# Mutations in a minibinder against a DUF6878 domain-containing protein

The site on this DUF6878 domain-containing protein posed a mixed chemical problem. Helices rich in aspartate and glutamate lay beside strands bearing glycine, proline and tryptophan, so a binder had to accommodate both charged groups and nonpolar surface. The starting design was an 86-residue minibinder that met the site with two helices.

Target sequence: MQDNEQRESAPLSAPQRIAANRAAIFDALRADGVARAVASYTGSGDNGGPEGVQYELPDGRTLEPIPEVLQYRETCEWSGGTWQMTVTLKDWPLDDAITDVAMELVDEHFGGWENGDGASGEVVFDTADGSVVIEHRAYFTDSDYQEVRL

Starting binder sequence: MLTLELVKEIQAREKIKAEAIVEVYFKEYKALKAEIIEEYGDSPMGKKLLKALKQQYYRAVSRVYSGLLAFNQKLIEAYEEQLAKQ

All structures and binding changes were computed predictions rather than measurements. Each trial mutated the best binder so far, called the incumbent, and was compared with it. Residues belong to the binder unless labelled as the target's.

1. The mutations p.Lys51Gln and p.Arg59Lys changed helix 2. Lys51 had formed a salt bridge with target Glu104, while Arg59 had paired with target Asp100 and rested on target Trp92 and Asp96, close to the like charge of target Arg73. Against the incumbent in predicted binding, the variant was at a large disadvantage. It could not be placed reliably on the target, so the lost charge at 51 and the shorter reach at 59 remained only possible causes.

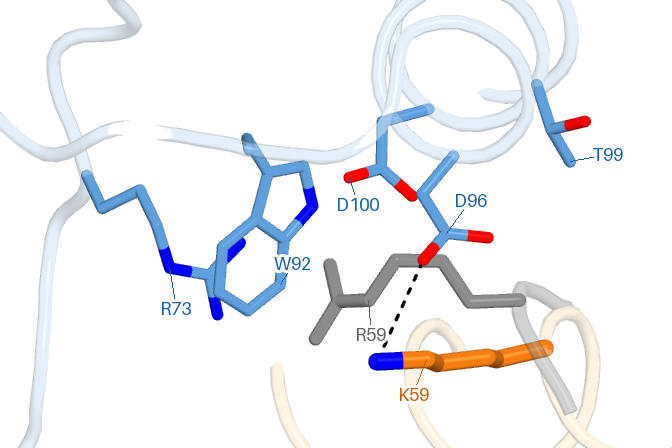
The p.Arg59Lys site, with the old side chain gray, the new one orange, and target residues including Arg73, Trp92 and Asp100 blue. Each close-up shows one of several predicted models, with close polar atoms joined by dashes; the text counts only contacts that most of the models share.

2. This trial combined p.Lys51Asn, p.Arg59Tyr, p.Val61Phe and p.Tyr65Trp. Lys51 and Arg59 had paired with target acids, and Val61 and Tyr65 had lain against target Pro50 and Glu51, respectively. Applied to the incumbent, the set yielded a much looser predicted binder. No dependable complex emerged; lost salt bridges and crowding by larger rings were both plausible reasons.

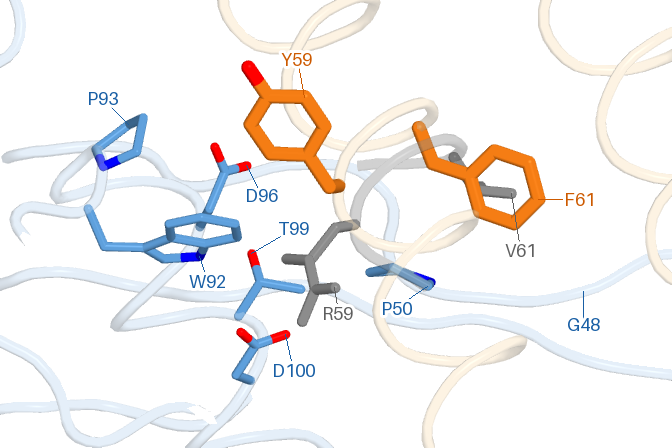
The p.Arg59Tyr and p.Val61Phe sites, with target Pro50, Trp92 and Asp100.

3. Logged together were p.Glu23Ser, p.Lys51Asn, p.Arg59Tyr and p.Arg63Tyr. Glu23, on helix 1, had only grazed target Asn47, whereas the basic residues had paired with target Glu104, Asp100 and Asp96. Predicted affinity worsened greatly. The binding geometry was uncertain, but removing so much positive charge probably reduced attraction to the acidic helices.

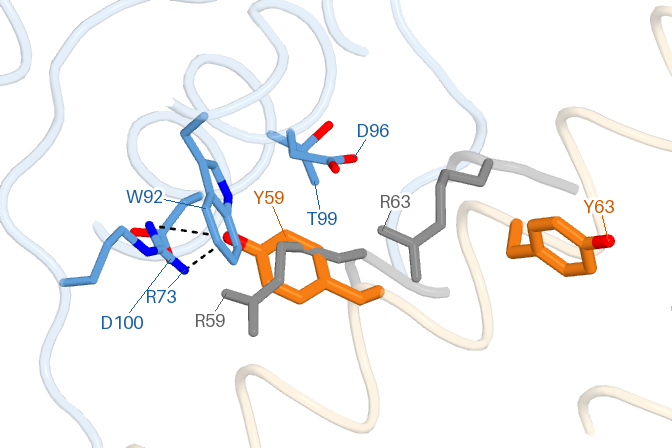
The p.Arg59Tyr and p.Arg63Tyr sites, with target Trp92, Asp96 and Asp100.

4. The pair p.Met45Tyr and p.Ser66Val altered well-separated parts of helix 2. Met45 had touched target Trp83 and Met85, and Ser66 had hydrogen-bonded to the backbone of target Val53. In the model, the pair left the binder about as sticky as before, and the incumbent stayed. Tyr45 bonded to the backbone of target Trp83 and Val66 touched target Asp95, but the bond to target Val53 disappeared, as did Tyr40's bond to target Trp83. Gains and losses apparently cancelled.

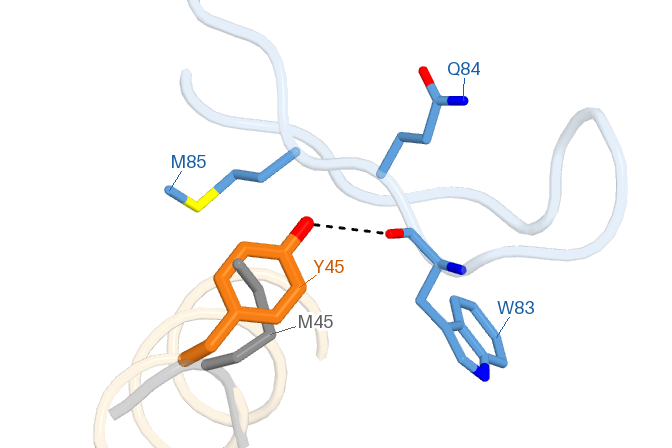
The p.Met45Tyr site near target Trp83 and Met85, with the old binder laid onto the new pose.

5. The mutations were p.Phe26Tyr, p.Lys48Tyr, p.Lys54Asn and p.Tyr58Val. Phe26 had covered target Asp46 and Asn47, Lys48 had paired with target Glu74, and Lys54 with target Asp107 and Glu114. Tyr58 had nestled against target Gly49, Pro50 and Met103 while hydrogen-bonding to target Asp107. In predicted binding, the advantage went heavily to the incumbent. The variant had no trustworthy placement, perhaps because valine could not fill the tyrosine's space and the lysine charges were gone.

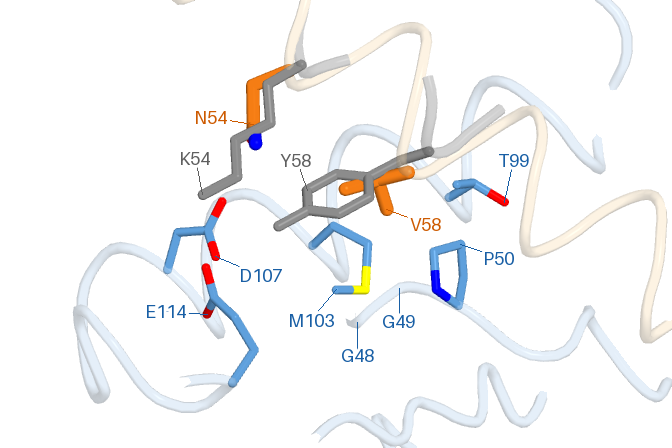
The p.Tyr58Val and p.Lys54Asn sites near target Pro50, Asp107 and Glu114, with the variant laid onto the earlier design's pose.

6. Here p.Leu49Arg accompanied p.Arg59Lys. Leu49 had sat against target Cys76 and Trp83, and Arg59 against target Trp92, Asp96 and Asp100. The pair yielded a far looser predicted binder, with no settled position. Charge on a nonpolar patch may have been costly, although Lys59, shared with trial 1, was also suspect.

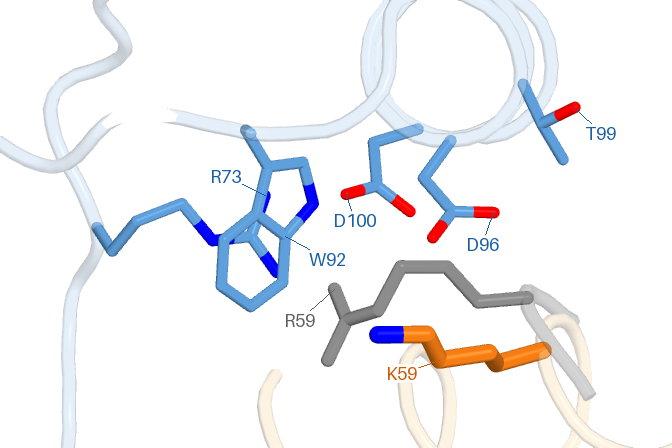
The p.Arg59Lys site, with target Trp92, Asp96 and Asp100.

7. This trial introduced p.Tyr58Arg, p.Arg59Tyr, p.Tyr65Lys and p.Ser66Tyr. The old residues had contacted target Asp107, Asp100, Glu51 and Val53, respectively, among others. Predicted affinity worsened. Without a reliable complex the cause stayed open, but extra net positive charge was evidently not enough.

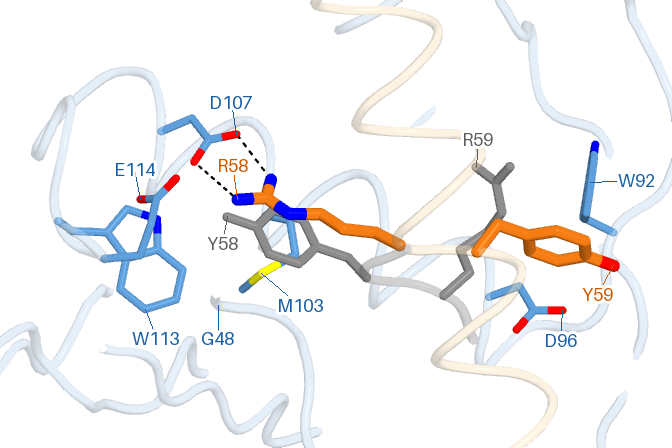
The p.Tyr58Arg and p.Arg59Tyr sites, with target Trp92, Met103 and Asp107.

8. The pair p.Arg59Met and p.Ser66Asn replaced the arginine near target Asp100 and Arg73 and the serine bonded to the backbone of target Val53. In the model, it rendered the binder stickier, and the variant became the incumbent. Met59 lay against target Trp92, Asp96, Thr99 and Asp100, while Asn66 kept the backbone bond and reached target Asp95. Methionine plausibly preserved packing while relieving repulsion from target Arg73, at the price of a salt bridge, but neither mutation was tested alone.

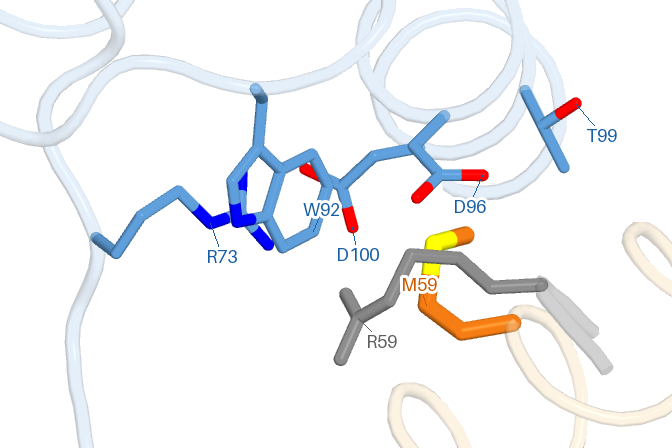
The p.Arg59Met site, with target Arg73, Trp92, Thr99 and Asp100.

9. The mutations were p.Tyr40Phe, p.Met59Arg, p.Val61Ala and p.Ala78Lys. Tyr40 had hydrogen-bonded to target Trp83, Met59 had touched target Trp92, Val61 had met target Pro50, and Ala78 had lacked a steady partner. In predicted binding, the advantage went to the incumbent. Phe40 kept its packing without the bond, Ala61 still touched target Pro50, and Lys78 found no lasting contact. Arg59 regained its salt bridge but again approached target Arg73. That repulsion or the missing hydroxyl could have explained the decline.

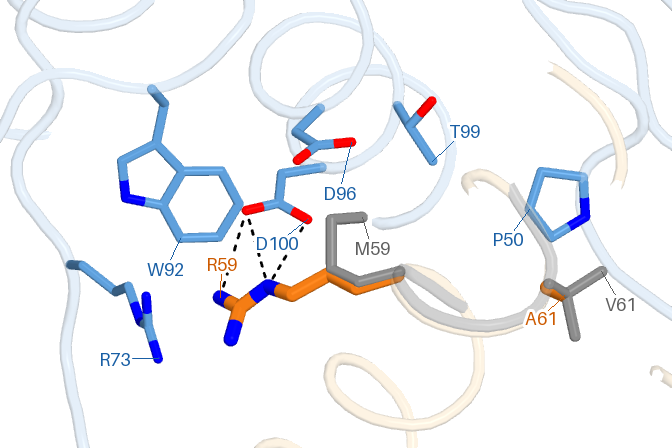
The p.Met59Arg and p.Val61Ala sites, with target Pro50, Arg73 and Asp100.

10. This trial combined p.Phe26His, p.Met59Arg, p.Ser62Asn and p.Ala70Leu. Phe26 had covered target Asp46 and Asn47, Met59 had adjoined target Trp92, Ser62 had bonded to target Thr99, and Ala70 had made no steady contact. The set yielded a looser predicted binder. His26 and Asn62 nevertheless gained hydrogen bonds to the backbone of target Asp46 and Gly52, and Leu70 brushed target Thr62 and Glu64. Arginine's return beside target Arg73, or the cost of burying polar groups, may have outweighed those gains.

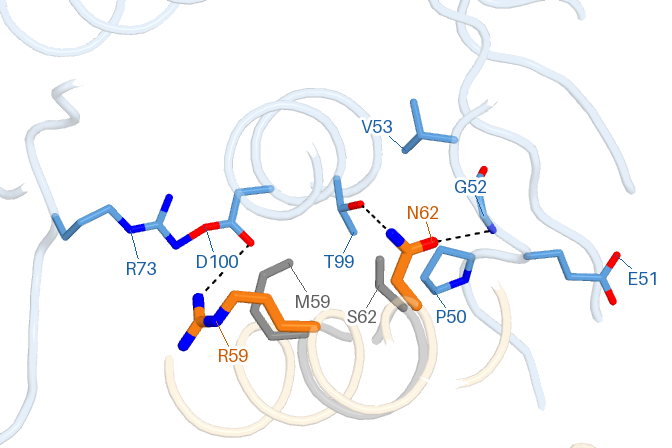
The p.Met59Arg and p.Ser62Asn sites, with target Gly52, Arg73 and Thr99.

11. Logged together were p.Met45His, p.Leu49Met, p.Tyr58Phe and p.Asn66Phe. Met45 and Leu49 had leaned on target Trp83, while Tyr58 and Asn66 had hydrogen-bonded to target Asp107 and Val53. Predicted affinity worsened sharply, and no clear binding mode remained. Phenylalanine side chains cannot supply those hydrogen bonds, which offered one possible reason.

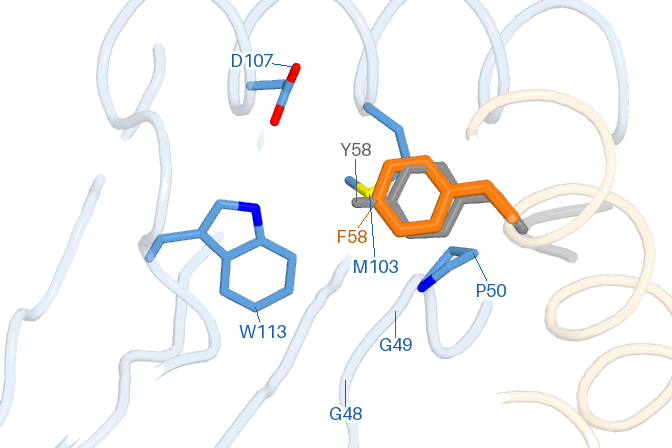
The p.Tyr58Phe site, with target Pro50, Met103 and Asp107.

12. The set comprised p.Phe26Lys, p.Lys51Ala, p.Tyr58Trp and p.Asn66Tyr. The old residues' partners had included target Asp46, Glu104, Asp107 and Val53, respectively. In the model, the set rendered the binder far less sticky. Its contacts could not be assigned, though larger rings at 58 and 66 may have fitted poorly, and alanine could not maintain Lys51's salt bridge.

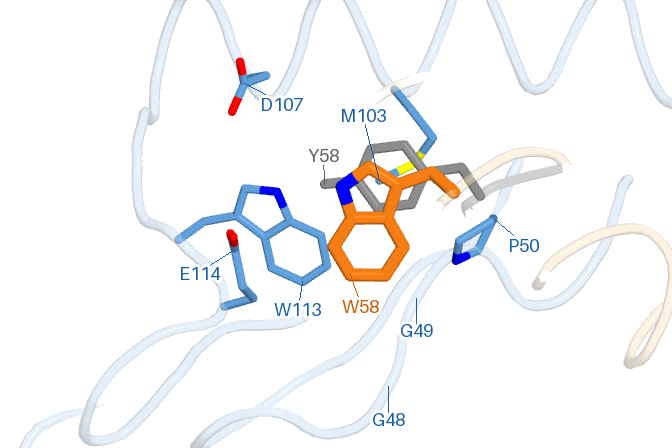
The p.Tyr58Trp site, with target Pro50, Asp107 and Trp113.

13. Here p.Phe26Tyr accompanied p.Met59Phe. Phe26 had rested on target Asp46 and Asn47, and Met59 on target Trp92, Asp96, Thr99 and Asp100. In predicted binding, the incumbent held a large advantage. Tyr26 added a bond to the backbone of target Asp46, but Tyr57 lost its bond to target Asn47, and Phe59 lacked the packing against target Thr99 and Asp100. A rigid ring may have followed this surface less well than methionine, although Tyr26 could also have disturbed its surroundings.

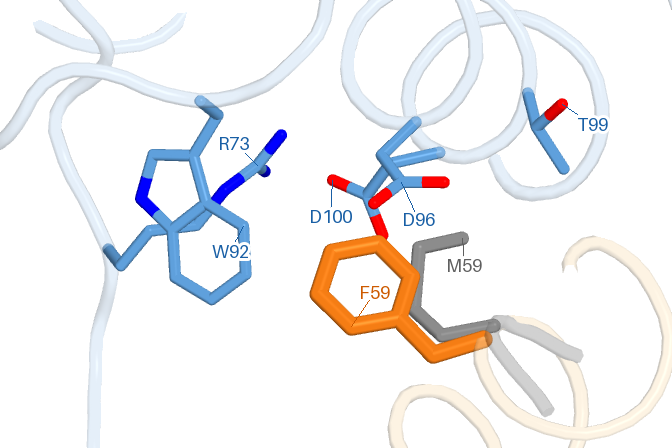
The p.Met59Phe site, with target Trp92, Asp96, Thr99 and Asp100.

14. The pair p.Gln55Phe and p.Arg63Glu faced the target's acids. Gln55 had lightly touched target Asp100 and Glu104, and Arg63 had formed a salt bridge with target Asp96. Applied to the incumbent, the pair yielded a much looser predicted binder with no credible docking. The charge reversal probably introduced repulsion, and a phenyl ring may have been ill suited to the nearby carboxylates.

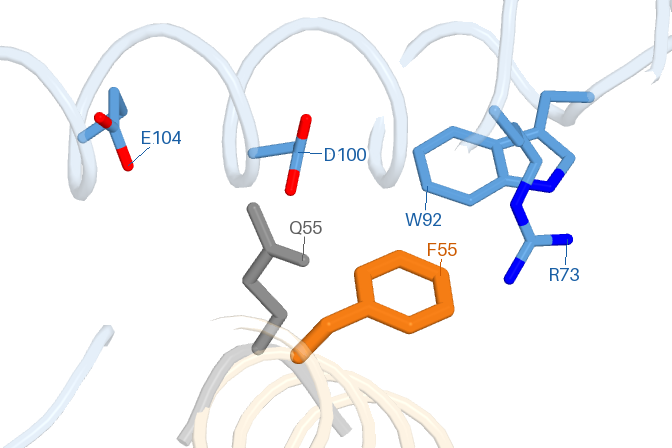
The p.Gln55Phe site, with target Trp92, Asp100 and Glu104.

15. This trial introduced p.Glu23Val, p.Met45Leu, p.Lys48Glu and p.Leu69Val. Glu23 had hydrogen-bonded to target Asn47, and the others had touched target Trp83, Met85 and Gly52, respectively. Predicted affinity worsened greatly. The modelled arrangement was too uncertain for contacts to explain the result.

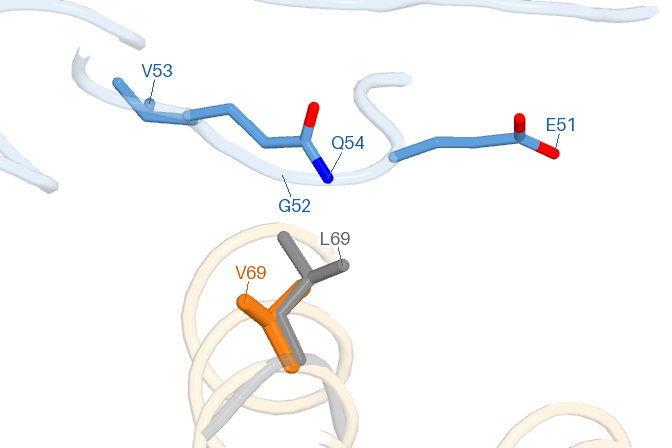
The p.Leu69Val site near target Gly52, Val53 and Gln54, with the variant laid onto the earlier design's pose.

16. The set comprised p.Lys48Gly, p.Lys51Met, p.Tyr58Gln and p.Val61Ala. Lys48 had touched target Met85, Lys51 had paired with target Glu104, and Tyr58 and Val61 had both met target Pro50. In the model, the set rendered the binder much less sticky and left its placement unresolved. Losing the aromatic ring and positive charges plausibly contributed, and glycine may have loosened the helix.

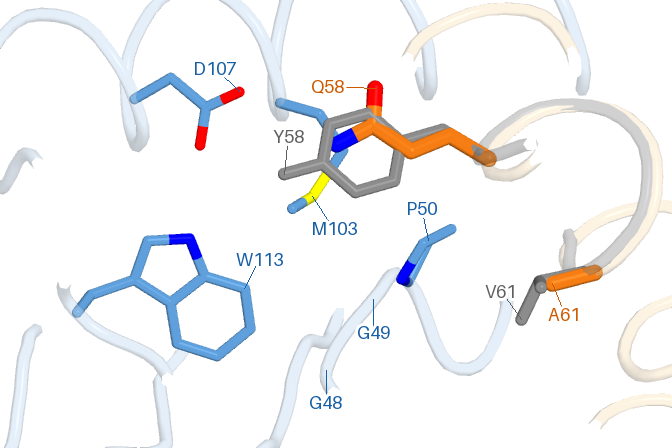
The p.Tyr58Gln and p.Val61Ala sites near target Pro50, Met103 and Asp107, with the variant laid onto the earlier design's pose.

17. The mutations were p.Lys15Arg, p.Ser62Gly, p.Leu69Thr and p.Ala70Arg. Lys15 and Ala70 had lacked steady partners, Ser62 had touched target Pro50 and bonded to target Thr99, and Leu69 had met target Gly52. In predicted binding, the advantage went heavily to the variant, which became the incumbent. Arg15 formed a salt bridge with target Glu51. Arg70 paired with target Asp95, bonded to the backbone of target Val53 and lay along target Tyr55 and Ile66, while Gly62 and Thr69 made only glancing contact. The arginines probably helped by reaching additional acids, though the smaller residues may also have eased the fit.

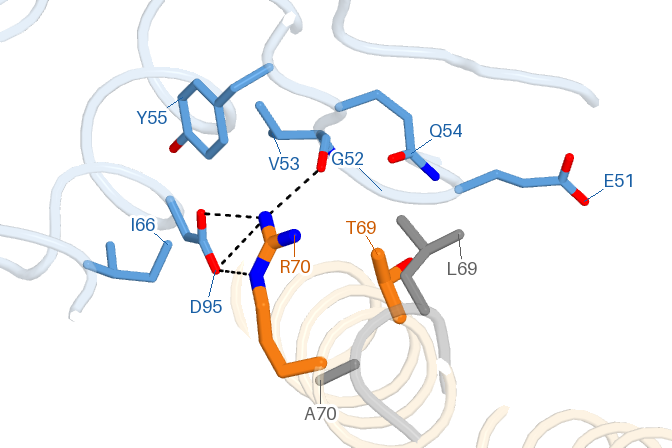
The p.Ala70Arg and p.Leu69Thr sites, with target Val53, Tyr55, Ile66 and Asp95.

18. This trial combined p.Lys54Glu, p.Gln55Leu, p.Arg63Glu and p.Gln73Asn. Lys54 had paired with target Asp107 and Glu114, Gln55 had bonded to target Glu104, Arg63 had paired with target Asp96, and Gln73 had touched target Thr62. The set yielded a far looser predicted binder. Leu55 and Asn73 still touched the same partners, Leu55 without a hydrogen bond, but Glu54 and Glu63 now faced like charges. Tyr58 also lost its hold on target Asp107. Turning salt bridges into repulsions was the likeliest cause.

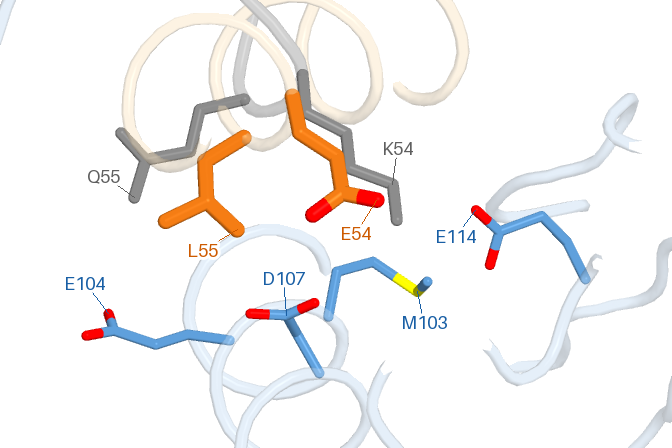
The p.Lys54Glu and p.Gln55Leu sites, with target Glu104, Asp107 and Glu114.

The best design overall came from trial 17 and was predicted to bind far better than the start. It carried p.Arg59Met and p.Ser66Asn from trial 8, plus p.Lys15Arg, p.Ser62Gly, p.Leu69Thr and p.Ala70Arg.

Final binder sequence: MLTLELVKEIQARERIKAEAIVEVYFKEYKALKAEIIEEYGDSPMGKKLLKALKQQYYMAVGRVYNGLTRFNQKLIEAYEEQLAKQ

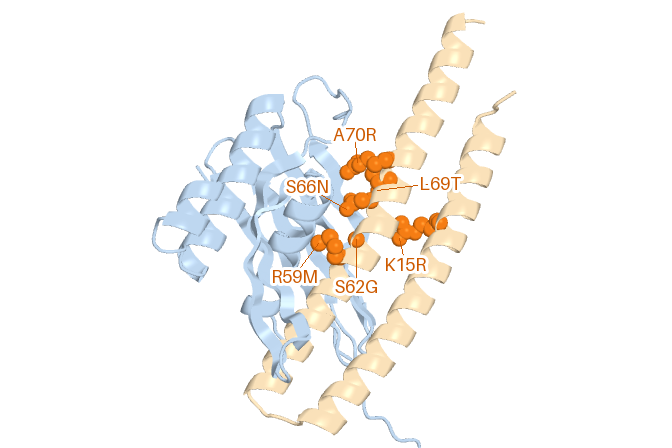
The whole final complex, with the target pale blue, the binder pale orange, and side chains that differ from the start as orange spheres.

Because mutations always came in groups, preferences at single positions remained inferences. The predictions favored positive side chains placed against particular acids: Arg15 at target Glu51, Lys51 at target Glu104, Lys54 at target Asp107 and Glu114, Arg63 at target Asp96, and Arg70 at target Asp95. At 59, beside target Arg73 and Trp92, they favored flexible, neutral methionine. They also favored keeping Tyr58, with its ring against target Pro50 and Met103 and hydrogen bonds to target Asp107 and Trp113. A compact polar residue suited 66, Phe26 covered target Asp46 and Asn47, and the largely nonpolar Tyr40, Met45 and Leu49 surrounded target Trp83.

The predictions disfavored sets that placed acids at 54 or 63, removed the charge at 51, replaced Tyr58, put lysine at 59, or introduced aromatic rings at 59 or 66.